# Design review: a minibinder against a DUF3291 domain-containing protein

The surface covered by the binder was a helical stretch of the target, together with an adjoining loop and a loop near the C-terminus. The target was a DUF3291 domain-containing protein from Alphaproteobacteria, and the sequence used may represent just one domain of it. The 77-residue minibinder met this surface with a four-stranded sheet and its own C-terminal tail. All structures and binding effects described here were computed, and none was measured.

Target sequence: MADVYLAQINVARFRVAPHDPANTEFMAALDEVNAEAEAADGFIWRLVGDGKNATDIRLFADPHLLLNMSVWRDLDALRAFTYRNDRHAAIMKRRKDWFETIDTHLALWWVKAGHLPTPEEGADRLEAVRKNGPSSFAFTFTRPFQP

Starting binder sequence: MSKVEKKILRKVKRSLKKHGVREILSIDIHYLKSGGETFYVANAEAINKKGEYLAFTYRANEKAKLNLLEVNPVPPR

Modelled complex:
Amino acid sequence: MADVYLAQINVARFRVAPHDPANTEFMAALDEVNAEAEAADGFIWRLVGDGKNATDIRLFADPHLLLNMSVWRDLDALRAFTYRNDRHAAIMKRRKDWFETIDTHLALWWVKAGHLPTPEEGADRLEAVRKNGPSSFAFTFTRPFQP
Amino acid sequence: MSKVEKKILRKVKRSLKKHGVREILSIDIHYLKSGGETFYVANAEAINKKGEYLAFTYRANEKAKLNLLEVNPVPPR
């Protein structure tokens, strides 16, 4: 019933080429996580490539970047999905197996109902968090801003 | 704050101290429901003894059993 919804972007950088066999377990888990997200309470939309995930969409010329973007009813809905069970926690704990450690990998921001953000929009929000820290323009789970 | 949330807060503070935190900037506790399950998430931001700004994320059940899920660097305030 709010006229705004929560958008999120997250990025990760694969240690080896995304389709390398070392990433097979992660890629299978990603498909399952995306299906679960689409069924979650408060889910509105996610960016989809031809393979049901964002690995086919690149904002930068770096072929190792993985970008995910989605829209949710509110911060609690996204938080609940993200941290709901041990399977997702296990993936987070194992992310060093597949991904490099990077600073500032996530940004959140409010969008008007009906707006579906573009990859370029998401990249701008992420860059703002990296350069300026969290603000009303773009923020994080630990430093949220109200719409 | 509920009795369970107060217990979670106490456990989070203890965990932060064990992780070398010198200053707690915030602790926010969220009671959430997903997939028929109810649980808590605690988001804490702190400065450790090395001066690093860190975000901690915990999950807790309704008995305040606490699990640290992730620790991420964040920009200074």
């Amino acid at each position: 019933m709010a006229d705004v919804y929560l958008a999120q972007i997250n990025v990760a950088r694969f240690r080896v080429a995304p389709h390398d066999p070392a990433n097979t377990e992660f890629m299978a888990a990603l498909d399952e996580v995306n299906a679960e997200a689409e069924a979650a309470d408060g889910f509105i939309w996610r960016l989809v490539g031809d393979g049901k995930n964002a690995t086919d969409i690149r904002l930068f010329a770096d072929p190792h970047l993985l970008l995910n973007m989605s829209v949710w009813r509110d911060l609690d809905a996204l938080r609940a999905f993200t941290y709901r069970n041990d399977r997702h926690a296990a993936i987070m704990k194992r992310r060093k197996d597949w991904f490099e450690t990077i600073d500032t990998h996530l940004a959140l921001w409010w969008v008007k109902a009906g707006h579906l953000p573009t990859p370029e929009e998401g990249a701008d929000r992420l860059e703002a968090v990296r350069k300026n820290g969290p603000s009303s323009f773009a923020f994080t789970f630990t430093r949220p801003f109200q719409p | 704050m509920s009795k369970v949330e107060k217990k979670i807060l106490r456990k989070v503070k203890r965990s932060l101290k064990k992780h070398g935190v010198r200053e707690i900037l915030s602790i926010d506790i969220h009671y959430l429901k997903s997939g028929g399950e109810t649980f808590y998430v605690a988001n804490a931001e702190a400065i450790n003894k090395k001066g690093e700004y860190l975000a901690f994320t915990y999950r807790a059940n309704e008995k305040a059993k606490l699990n640290l899920l992730e620790v991420n660097p964040v920009p200074p305030r």

In the starting model, the binder's first two strands lay over target Asp76, Arg79, Ala80, Tyr83 and Arg84. The third and fourth strands also met Tyr83, and the third reached target Asn85 and Asp86. Toward the other end of the site, the sheet and tail touched target Gly133, Thr142 and Arg143. A script chose the changes, all of them in the binder. Each mutant was built from the best design so far, called the current lead, and compared with it.

## 1. Position 39

Changing phenylalanine 39 to tyrosine was predicted to weaken binding severely. On the binder's second strand, Phe39 had rested against target Ala80, Tyr83 and Arg84. The mutant could not be placed on the target reliably, so its contacts were unknown. Tyrosine adds only a hydroxyl, which suggests that the site had little room or no polar partner at the tip of the ring. The starting design remained the current lead.

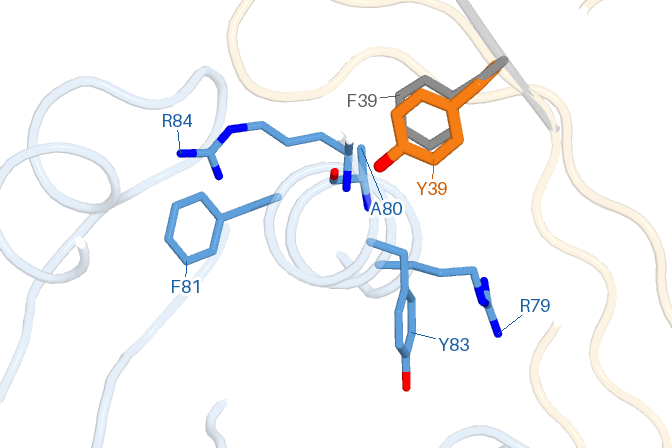
Phenylalanine 39 to tyrosine, overlaid on the earlier design's pose, with the old side chain in gray, the new one in orange and target residues including Ala80, Tyr83 and Arg84 in blue. Only one of the repeated predictions is pictured each time, with dashes for its possible hydrogen bonds; some don't hold up in repeat predictions, and the text doesn't count them.

## 2. Position 72

With asparagine 72 changed to glutamine, predicted affinity rose. This fourth-strand residue sat at the margin of the interface, where Asn72 had grazed target Arg95. The longer Gln72 brushed target His105 instead, and such faint contacts did not explain the gain. The mutant became the current lead.

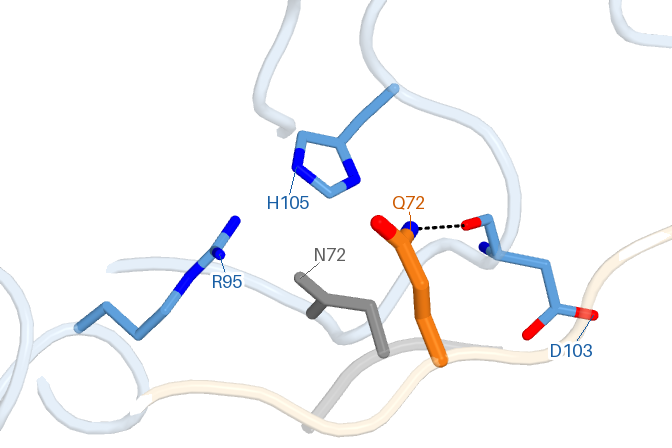
Asparagine 72 to glutamine, with target Arg95, Asp103 and His105.

## 3. Position 59

Replacing arginine 59 with leucine was predicted to destabilize the complex greatly. From the third strand, Arg59 had donated a hydrogen bond to the backbone of target Tyr83 and leaned on target Asn85. No dependable model of the mutant complex emerged. Leucine is shorter and has no side-chain donor, so it probably could not satisfy this polar part of the target. The change was dropped.

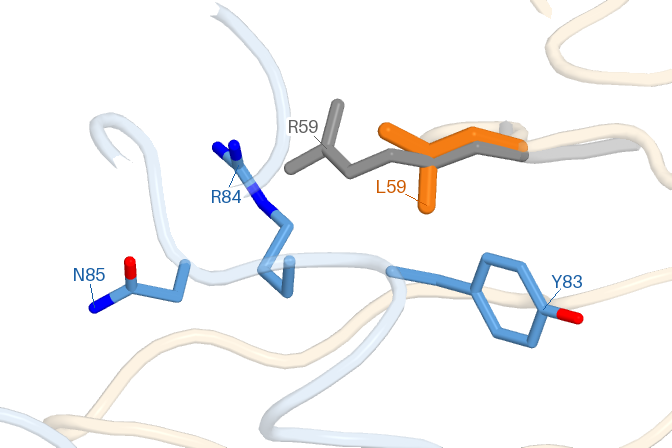
Arginine 59 to leucine, with target Tyr83, Arg84 and Asn85.

## 4. Position 43

The change of asparagine 43 to glutamate was predicted to strengthen binding. In the current lead, Asn43 on the second strand had touched only target Thr142. Glu43 kept that contact, added packing against target Arg79 and Phe141, and formed a salt bridge with Arg79. Its extra length and negative charge plausibly let it span the helix and the C-terminal loop while pairing with the arginine.

Elsewhere, binder Arg59 gained a salt bridge with target Asp86, and binder Ser34 lost touch with target Ala80 and Arg84. Glu43 was carried forward alongside Gln72.

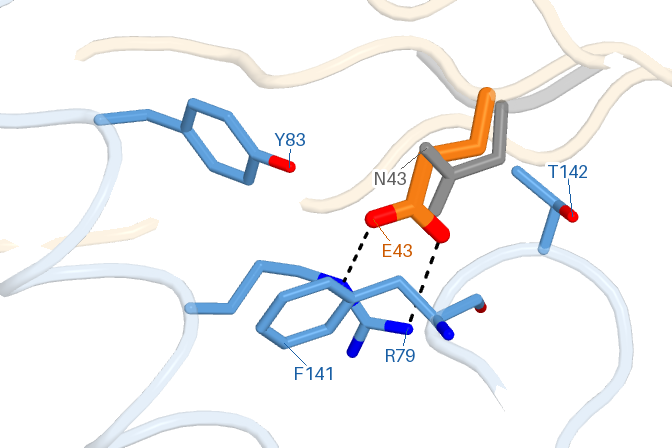
Asparagine 43 to glutamate, with target Arg79, Tyr83, Phe141 and Thr142.

## 5. Position 28

Changing aspartate 28 to asparagine left predicted affinity about level. Neither side chain at this first-strand position made lasting contact with the target, so removing the charge had no partner to affect directly. Binder Ser34 regained its contact with target Ala80, to no evident benefit. The current lead kept Asp28.

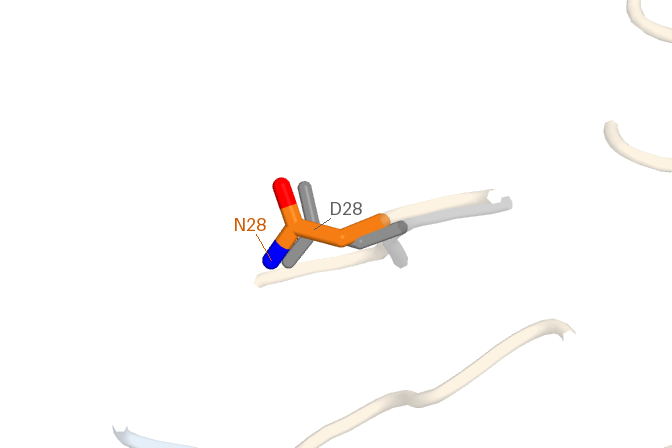
Aspartate 28 to asparagine, with no target residue near enough to be drawn.

## 6. Positions 39, 41 and 75

This mutant combined phenylalanine 39 to glutamate, valine 41 to isoleucine and proline 75 to leucine, and it was far inferior by the score. Binder Phe39 had covered target Ala80, Tyr83 and Arg84, with Val41 beside it against target Arg79 and Tyr83. In the tail, Pro75 had touched target Gly133 and made a backbone hydrogen bond to target Arg143.

The mutant's placement was uncertain. Trading a ring for a charge at position 39 was a likely liability, but added bulk at 41 or a looser tail could also have contributed. None of the changes was kept.

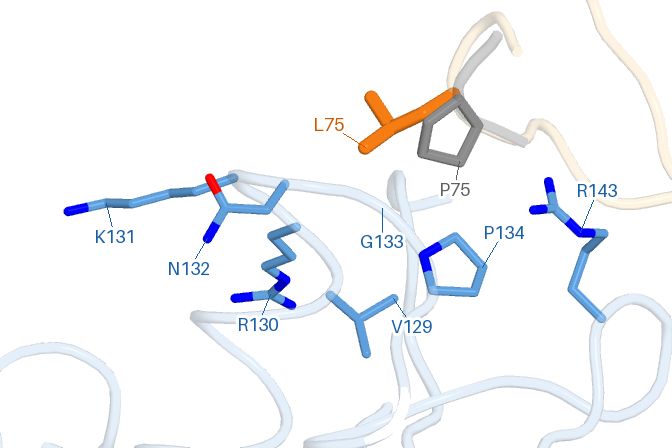
Proline 75 to leucine, with target residues including Gly133, Pro134 and Arg143.

## 7. Position 32

Predicted affinity fell steeply when leucine 32 was changed to glutamate. Leu32, on the first strand, had lain across target Asp76, Arg79 and Ala80, and the mutant gave no trustworthy bound structure. Although Arg79 might seem to invite an acid, a carboxylate here would also sit near Asp76 and over the nonpolar Ala80. Repulsion and the cost of burying a charge probably outweighed any attraction. Leu32 stayed.

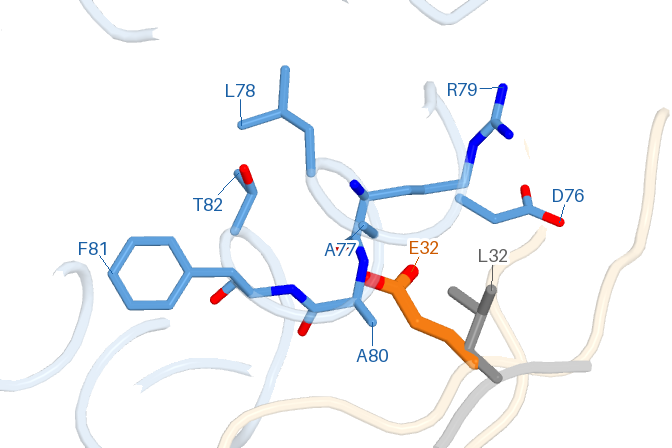
Leucine 32 to glutamate, overlaid on the earlier design's pose, with target residues including Asp76, Arg79 and Ala80.

## 8. Position 69

Changing leucine 69 to tyrosine was predicted to weaken binding. Leu69 had reached from the fourth strand to target Tyr83. Tyr69 kept that contact, extended to target Ala89 and Met92, and formed hydrogen bonds with target His88 and the backbone of target Thr82. Binder Ser34 and Glu37 gained contacts with target Arg84, the latter a salt bridge, while binder Arg59 stopped packing against target Asn85.

The richer set of contacts did not account for the decline. The larger ring may have shifted how the sheet sat, or its new hydrogen bonds may not have repaid the loss of water around the hydroxyl. The current lead was retained.

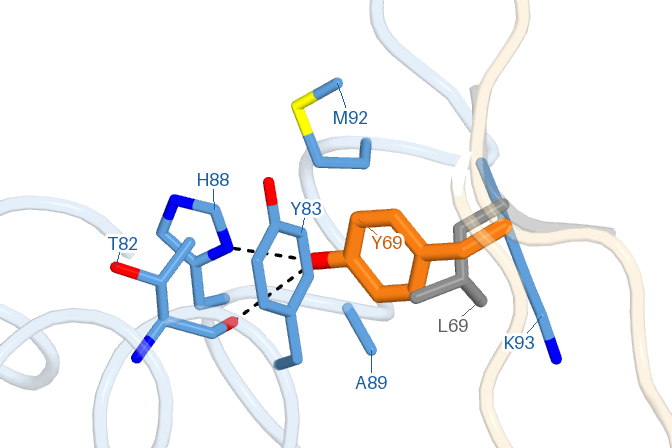
Leucine 69 to tyrosine, with target residues including Thr82, Tyr83, His88, Ala89 and Met92.

## 9. Position 70

The mutant with glutamate 70 changed to glutamine was roughly equal to the current lead by the score. On the fourth strand, Glu70 had only skimmed target Tyr83, Met92, Arg95 and His105. Gln70 settled against Met92, and binder Ser34 again touched target Ala80. The negative charge appeared to contribute little in this background, and the change was not adopted.

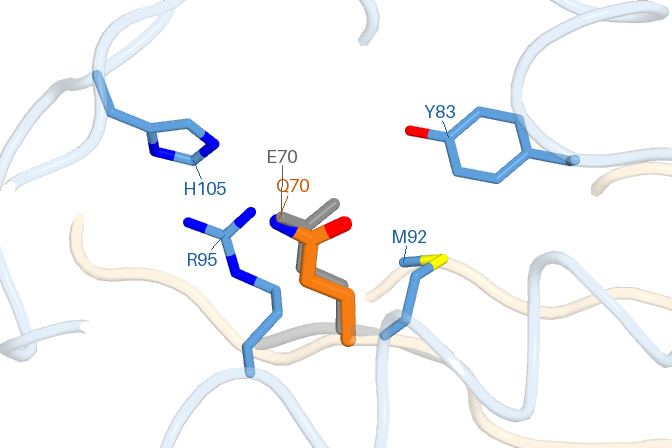
Glutamate 70 to glutamine, with target Tyr83, Met92, Arg95 and His105.

## 10. Positions 19, 67 and 74

Together, histidine 19 to glutamine, asparagine 67 to valine and valine 74 to threonine were predicted to stabilize the complex. Position 19, in the binder's helix, had no persistent target contact before or after. On the fourth strand, Val67 gave up the faint contact that Asn67 had made with target Asp86. In the tail, Val74 had merely brushed target Arg143, whereas Thr74 formed a hydrogen bond with it. Binder Glu70 also gained a hydrogen bond to target His88.

Threonine offers a hydroxyl on a side chain of valine's size, which suits an arginine neighbor, and valine generally favors strands. Either could have helped, but no change was tested alone. All three entered the current lead.

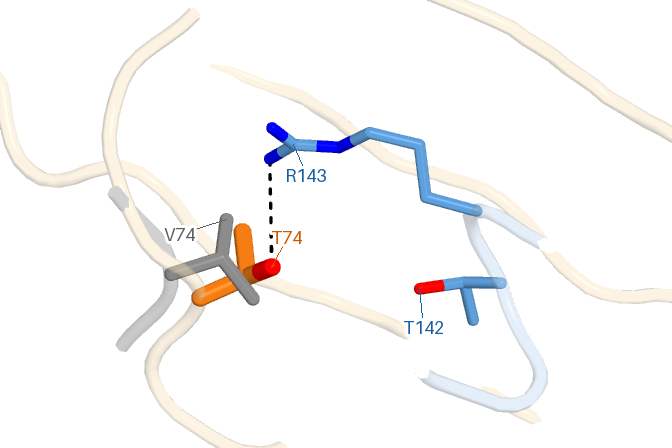
Valine 74 to threonine, with target Thr142 and Arg143.

## 11. Position 39

Changing phenylalanine 39 to valine was predicted to weaken binding markedly. Val39 still touched target Arg84 but no longer reached Ala80 or Tyr83. Binder Ser34, Glu37 and Arg59 gained contacts with Arg84, while Arg59 let go of target Asn85 and binder Ala55 left target Thr142. Losses so far apart suggested that the whole sheet had shifted once the ring was gone. Hydrophobicity alone did not seem to be enough, and Phe39 was kept.

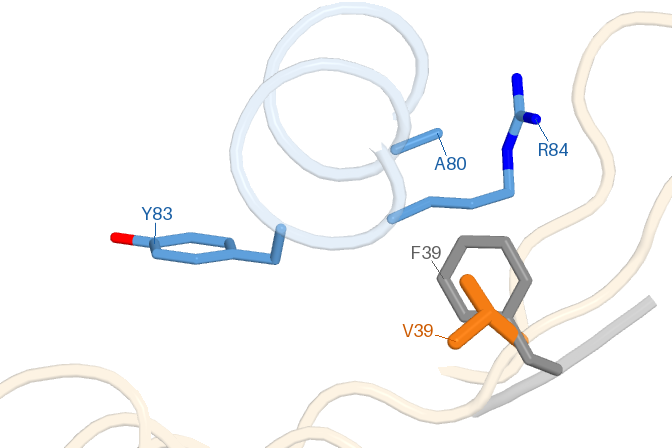
Phenylalanine 39 to valine, with target Ala80, Tyr83 and Arg84.

## 12. Positions 26, 69 and 70

A mutant carrying serine 26 to alanine, leucine 69 to tyrosine and glutamate 70 to aspartate was inferior by the score. On the first strand, Ala26 lost the light contact of Ser26 with target Thr142. Where Leu69 had touched target Tyr83 and Ala89, Tyr69 also reached His88 and Met92 and hydrogen bonded to His88 and the Thr82 backbone. The shorter Asp70 exchanged the hydrogen bonds of Glu70 with target Tyr83 and His88 for a salt bridge with target Arg95.

Binder Arg59 also lost its bond to the backbone of target Asn85, echoing the earlier Tyr69 mutant. That made tyrosine a reasonable suspect, although the effects could not be separated here. The current lead stood.

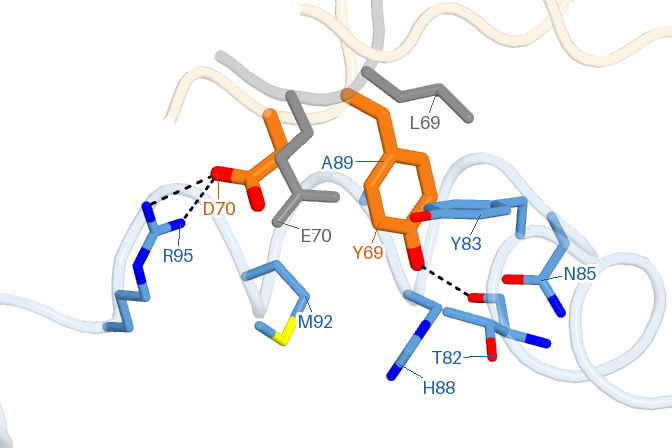
Leucine 69 to tyrosine and glutamate 70 to aspartate, with target residues including Thr82, Tyr83, His88, Met92 and Arg95.

## 13. Positions 32, 43 and 70

With leucine 32 changed to glutamate, glutamate 43 to isoleucine and glutamate 70 to lysine, predicted affinity dropped sharply. The binding mode could not be resolved. Glu32 had been very damaging by itself and may have sufficed here. In addition, Ile43 could not form the salt bridge to target Arg79, and Lys70 put a positive charge where glutamate had hydrogen bonded to target Tyr83 and His88. The mutant was set aside.

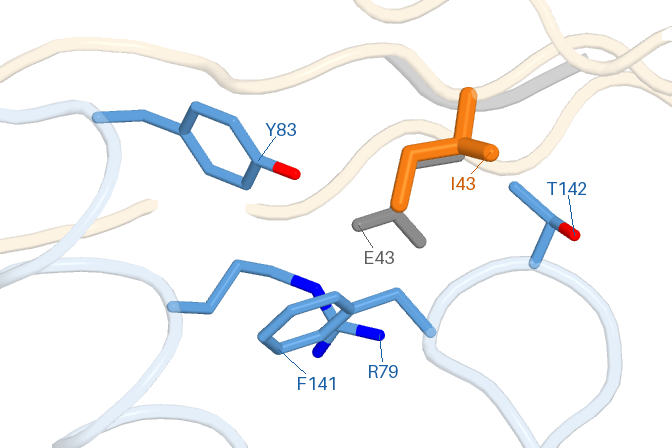
Glutamate 43 to isoleucine, overlaid on the earlier design's pose, with target Arg79, Tyr83, Phe141 and Thr142.

## 14. Position 72

Changing glutamine 72 to serine made no appreciable difference to predicted binding. Gln72 had lightly touched target Met92 and His105, while Ser72 made no lasting contact. Binder Glu70 also lost its hydrogen bond to target Tyr83. Since serine did about as well, the earlier gain at this position probably did not depend on a specific glutamine contact. Gln72 remained in the current lead.

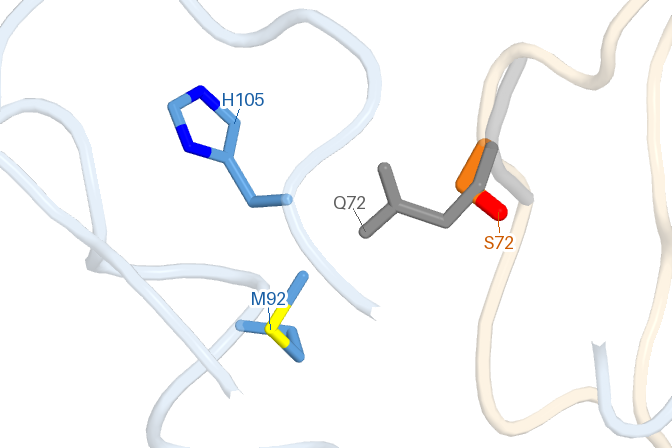
Glutamine 72 to serine, with target Met92 and His105.

## 15. Positions 39, 43 and 45

The combination of phenylalanine 39 to asparagine, glutamate 43 to arginine and glutamate 45 to aspartate was predicted to destabilize the complex severely. No reliable arrangement was found for this altered second strand. Asn39 removed the ring from the target helix, and Arg43 reversed the charge facing target Arg79. Asp45 shortened a side chain that had hydrogen bonded to target Thr142 and formed a salt bridge with target Arg143. Any of these could have hurt, and all were discarded.

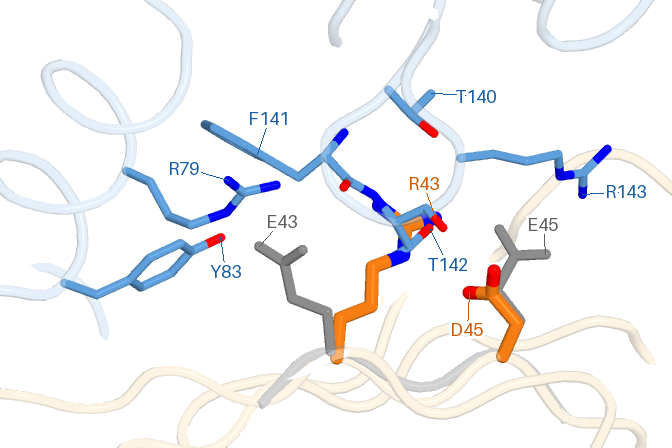
Glutamate 43 to arginine and glutamate 45 to aspartate, overlaid on the earlier design's pose, with target residues including Arg79, Thr142 and Arg143.

## 16. Position 39

When phenylalanine 39 was changed to isoleucine, predicted affinity fell by a wide margin. Like valine, Ile39 held on to target Arg84 but lost Ala80 and Tyr83. Binder Ala55 again left target Thr142, and binder Arg59 moved from target Asn85 to the Arg84 backbone. New salt bridges from binder Glu37 to target Arg84 and from binder Glu70 to target Arg95 did not compensate. Taken with the tyrosine result, this pointed to a site suited to a flat, nonpolar ring of phenylalanine's size. The current lead was unchanged.

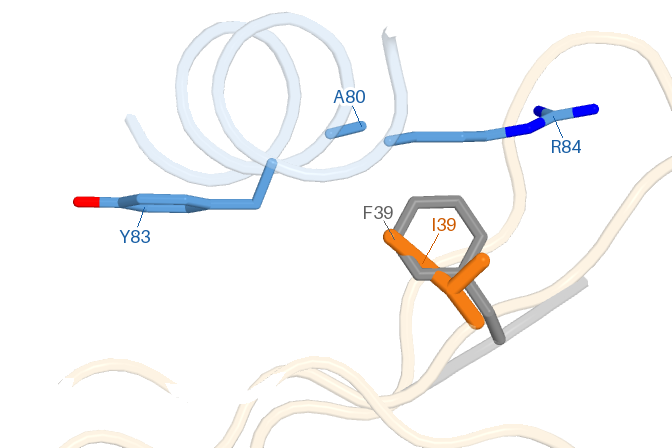
Phenylalanine 39 to isoleucine, with target Ala80, Tyr83 and Arg84.

## 17. Position 59

Changing arginine 59 to histidine gave a mutant far inferior by the score. In the current lead, Arg59 hydrogen bonded to the backbones of target Tyr83 and Asn85, lay against Asn85 and formed a salt bridge with target Asp86. The mutant could not be positioned with any certainty. Histidine can donate a hydrogen bond but is shorter and mostly uncharged, so, like leucine, it probably lacked the reach and charge this site favored. Arg59 was retained.

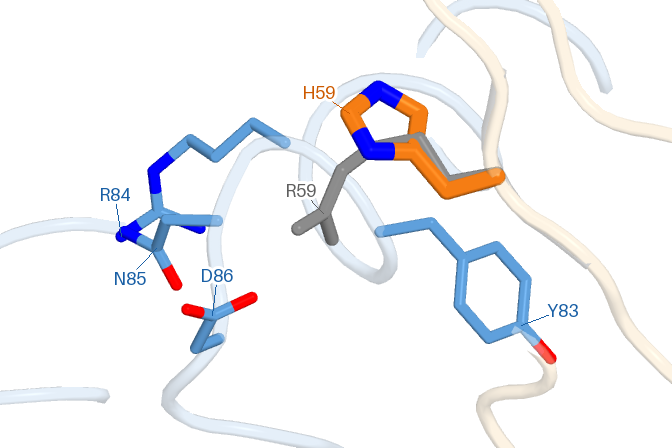
Arginine 59 to histidine, overlaid on the earlier design's pose, with target Tyr83, Arg84, Asn85 and Asp86.

## 18. Position 30

Replacing histidine 30 with tryptophan was predicted to weaken binding drastically. His30, on the first strand, had both rested against target Arg79 and hydrogen bonded to it. The mutant yielded no credible complex. Tryptophan can stack on arginine, but it lacks histidine's acceptor nitrogen, and its bulk may have crowded a residue also contacted by binder Leu32, Val41 and Glu43. The change was rejected.

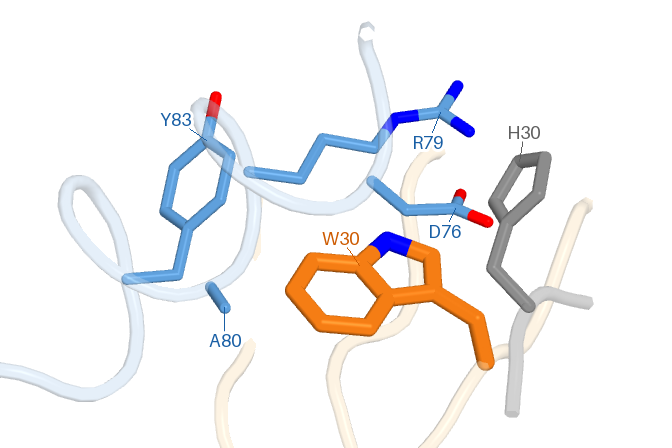
Histidine 30 to tryptophan, with target Asp76, Arg79, Ala80 and Tyr83.

## 19. Positions 55, 57 and 72

Alanine 55 to isoleucine, threonine 57 to valine and glutamine 72 to tyrosine were together predicted to destabilize the complex greatly. On the third strand, Ala55 had touched target Thr142 and Thr57 had touched target Tyr83, while Gln72 lay at the rim near target Met92 and His105. The mutant's contacts could not be established. Added bulk at 55 or 72, or the loss of the hydroxyl at 57, might have been responsible. None of these changes was carried forward.

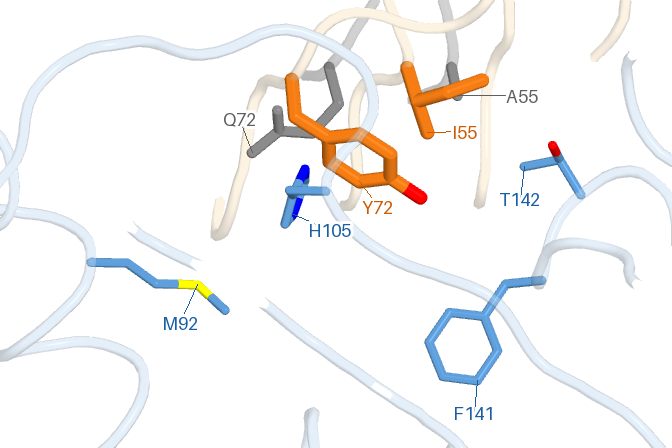
Glutamine 72 to tyrosine and alanine 55 to isoleucine, with target Met92, His105, Phe141 and Thr142.

## The resulting design

The best design overall came from mutant 10. It differed from the start by Gln19, Glu43, Val67, Gln72 and Thr74. It was predicted to bind much more strongly than the starting design, and its interface was modelled with confidence.

Final binder sequence: MSKVEKKILRKVKRSLKKQGVREILSIDIHYLKSGGETFYVAEAEAINKKGEYLAFTYRANEKAKLVLLEVQPTPPR

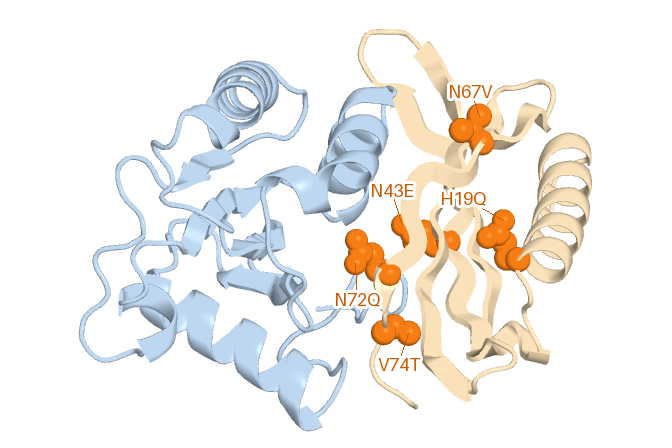
The whole final complex, with the target in pale blue, the binder in pale orange and the side chains that differ from the start as orange spheres.

## What the predictions favored on this target

Over the target helix, the predictions favored closely fitted nonpolar side chains: binder Phe39 on Ala80, Tyr83 and Arg84, and binder Leu32 on Asp76, Arg79 and Ala80. Tyrosine, valine and isoleucine at 39, and glutamate at 32, each carried a large predicted penalty. Leucine was preferred to tyrosine at 69, even though tyrosine made more contacts.

Around that patch, they favored polar side chains of suitable reach and charge. Target Arg79 was best served by a compact histidine at binder position 30 and a glutamate at 43. Target Asp86 and the backbones of Tyr83 and Asn85 called for arginine at 59. Binder Glu45, Thr74 and Pro75 engaged target Arg143, while Val41, Ala55 and Thr57 completed the packing, though none of these was varied alone.

Binder positions 28, 70 and 72 tolerated the small or conservative polar changes tried singly and looked like the safer places to explore. The predictions argued against altering the ring at 39, burying an acid at 32, enlarging 30 or 69, or shortening and neutralizing 59.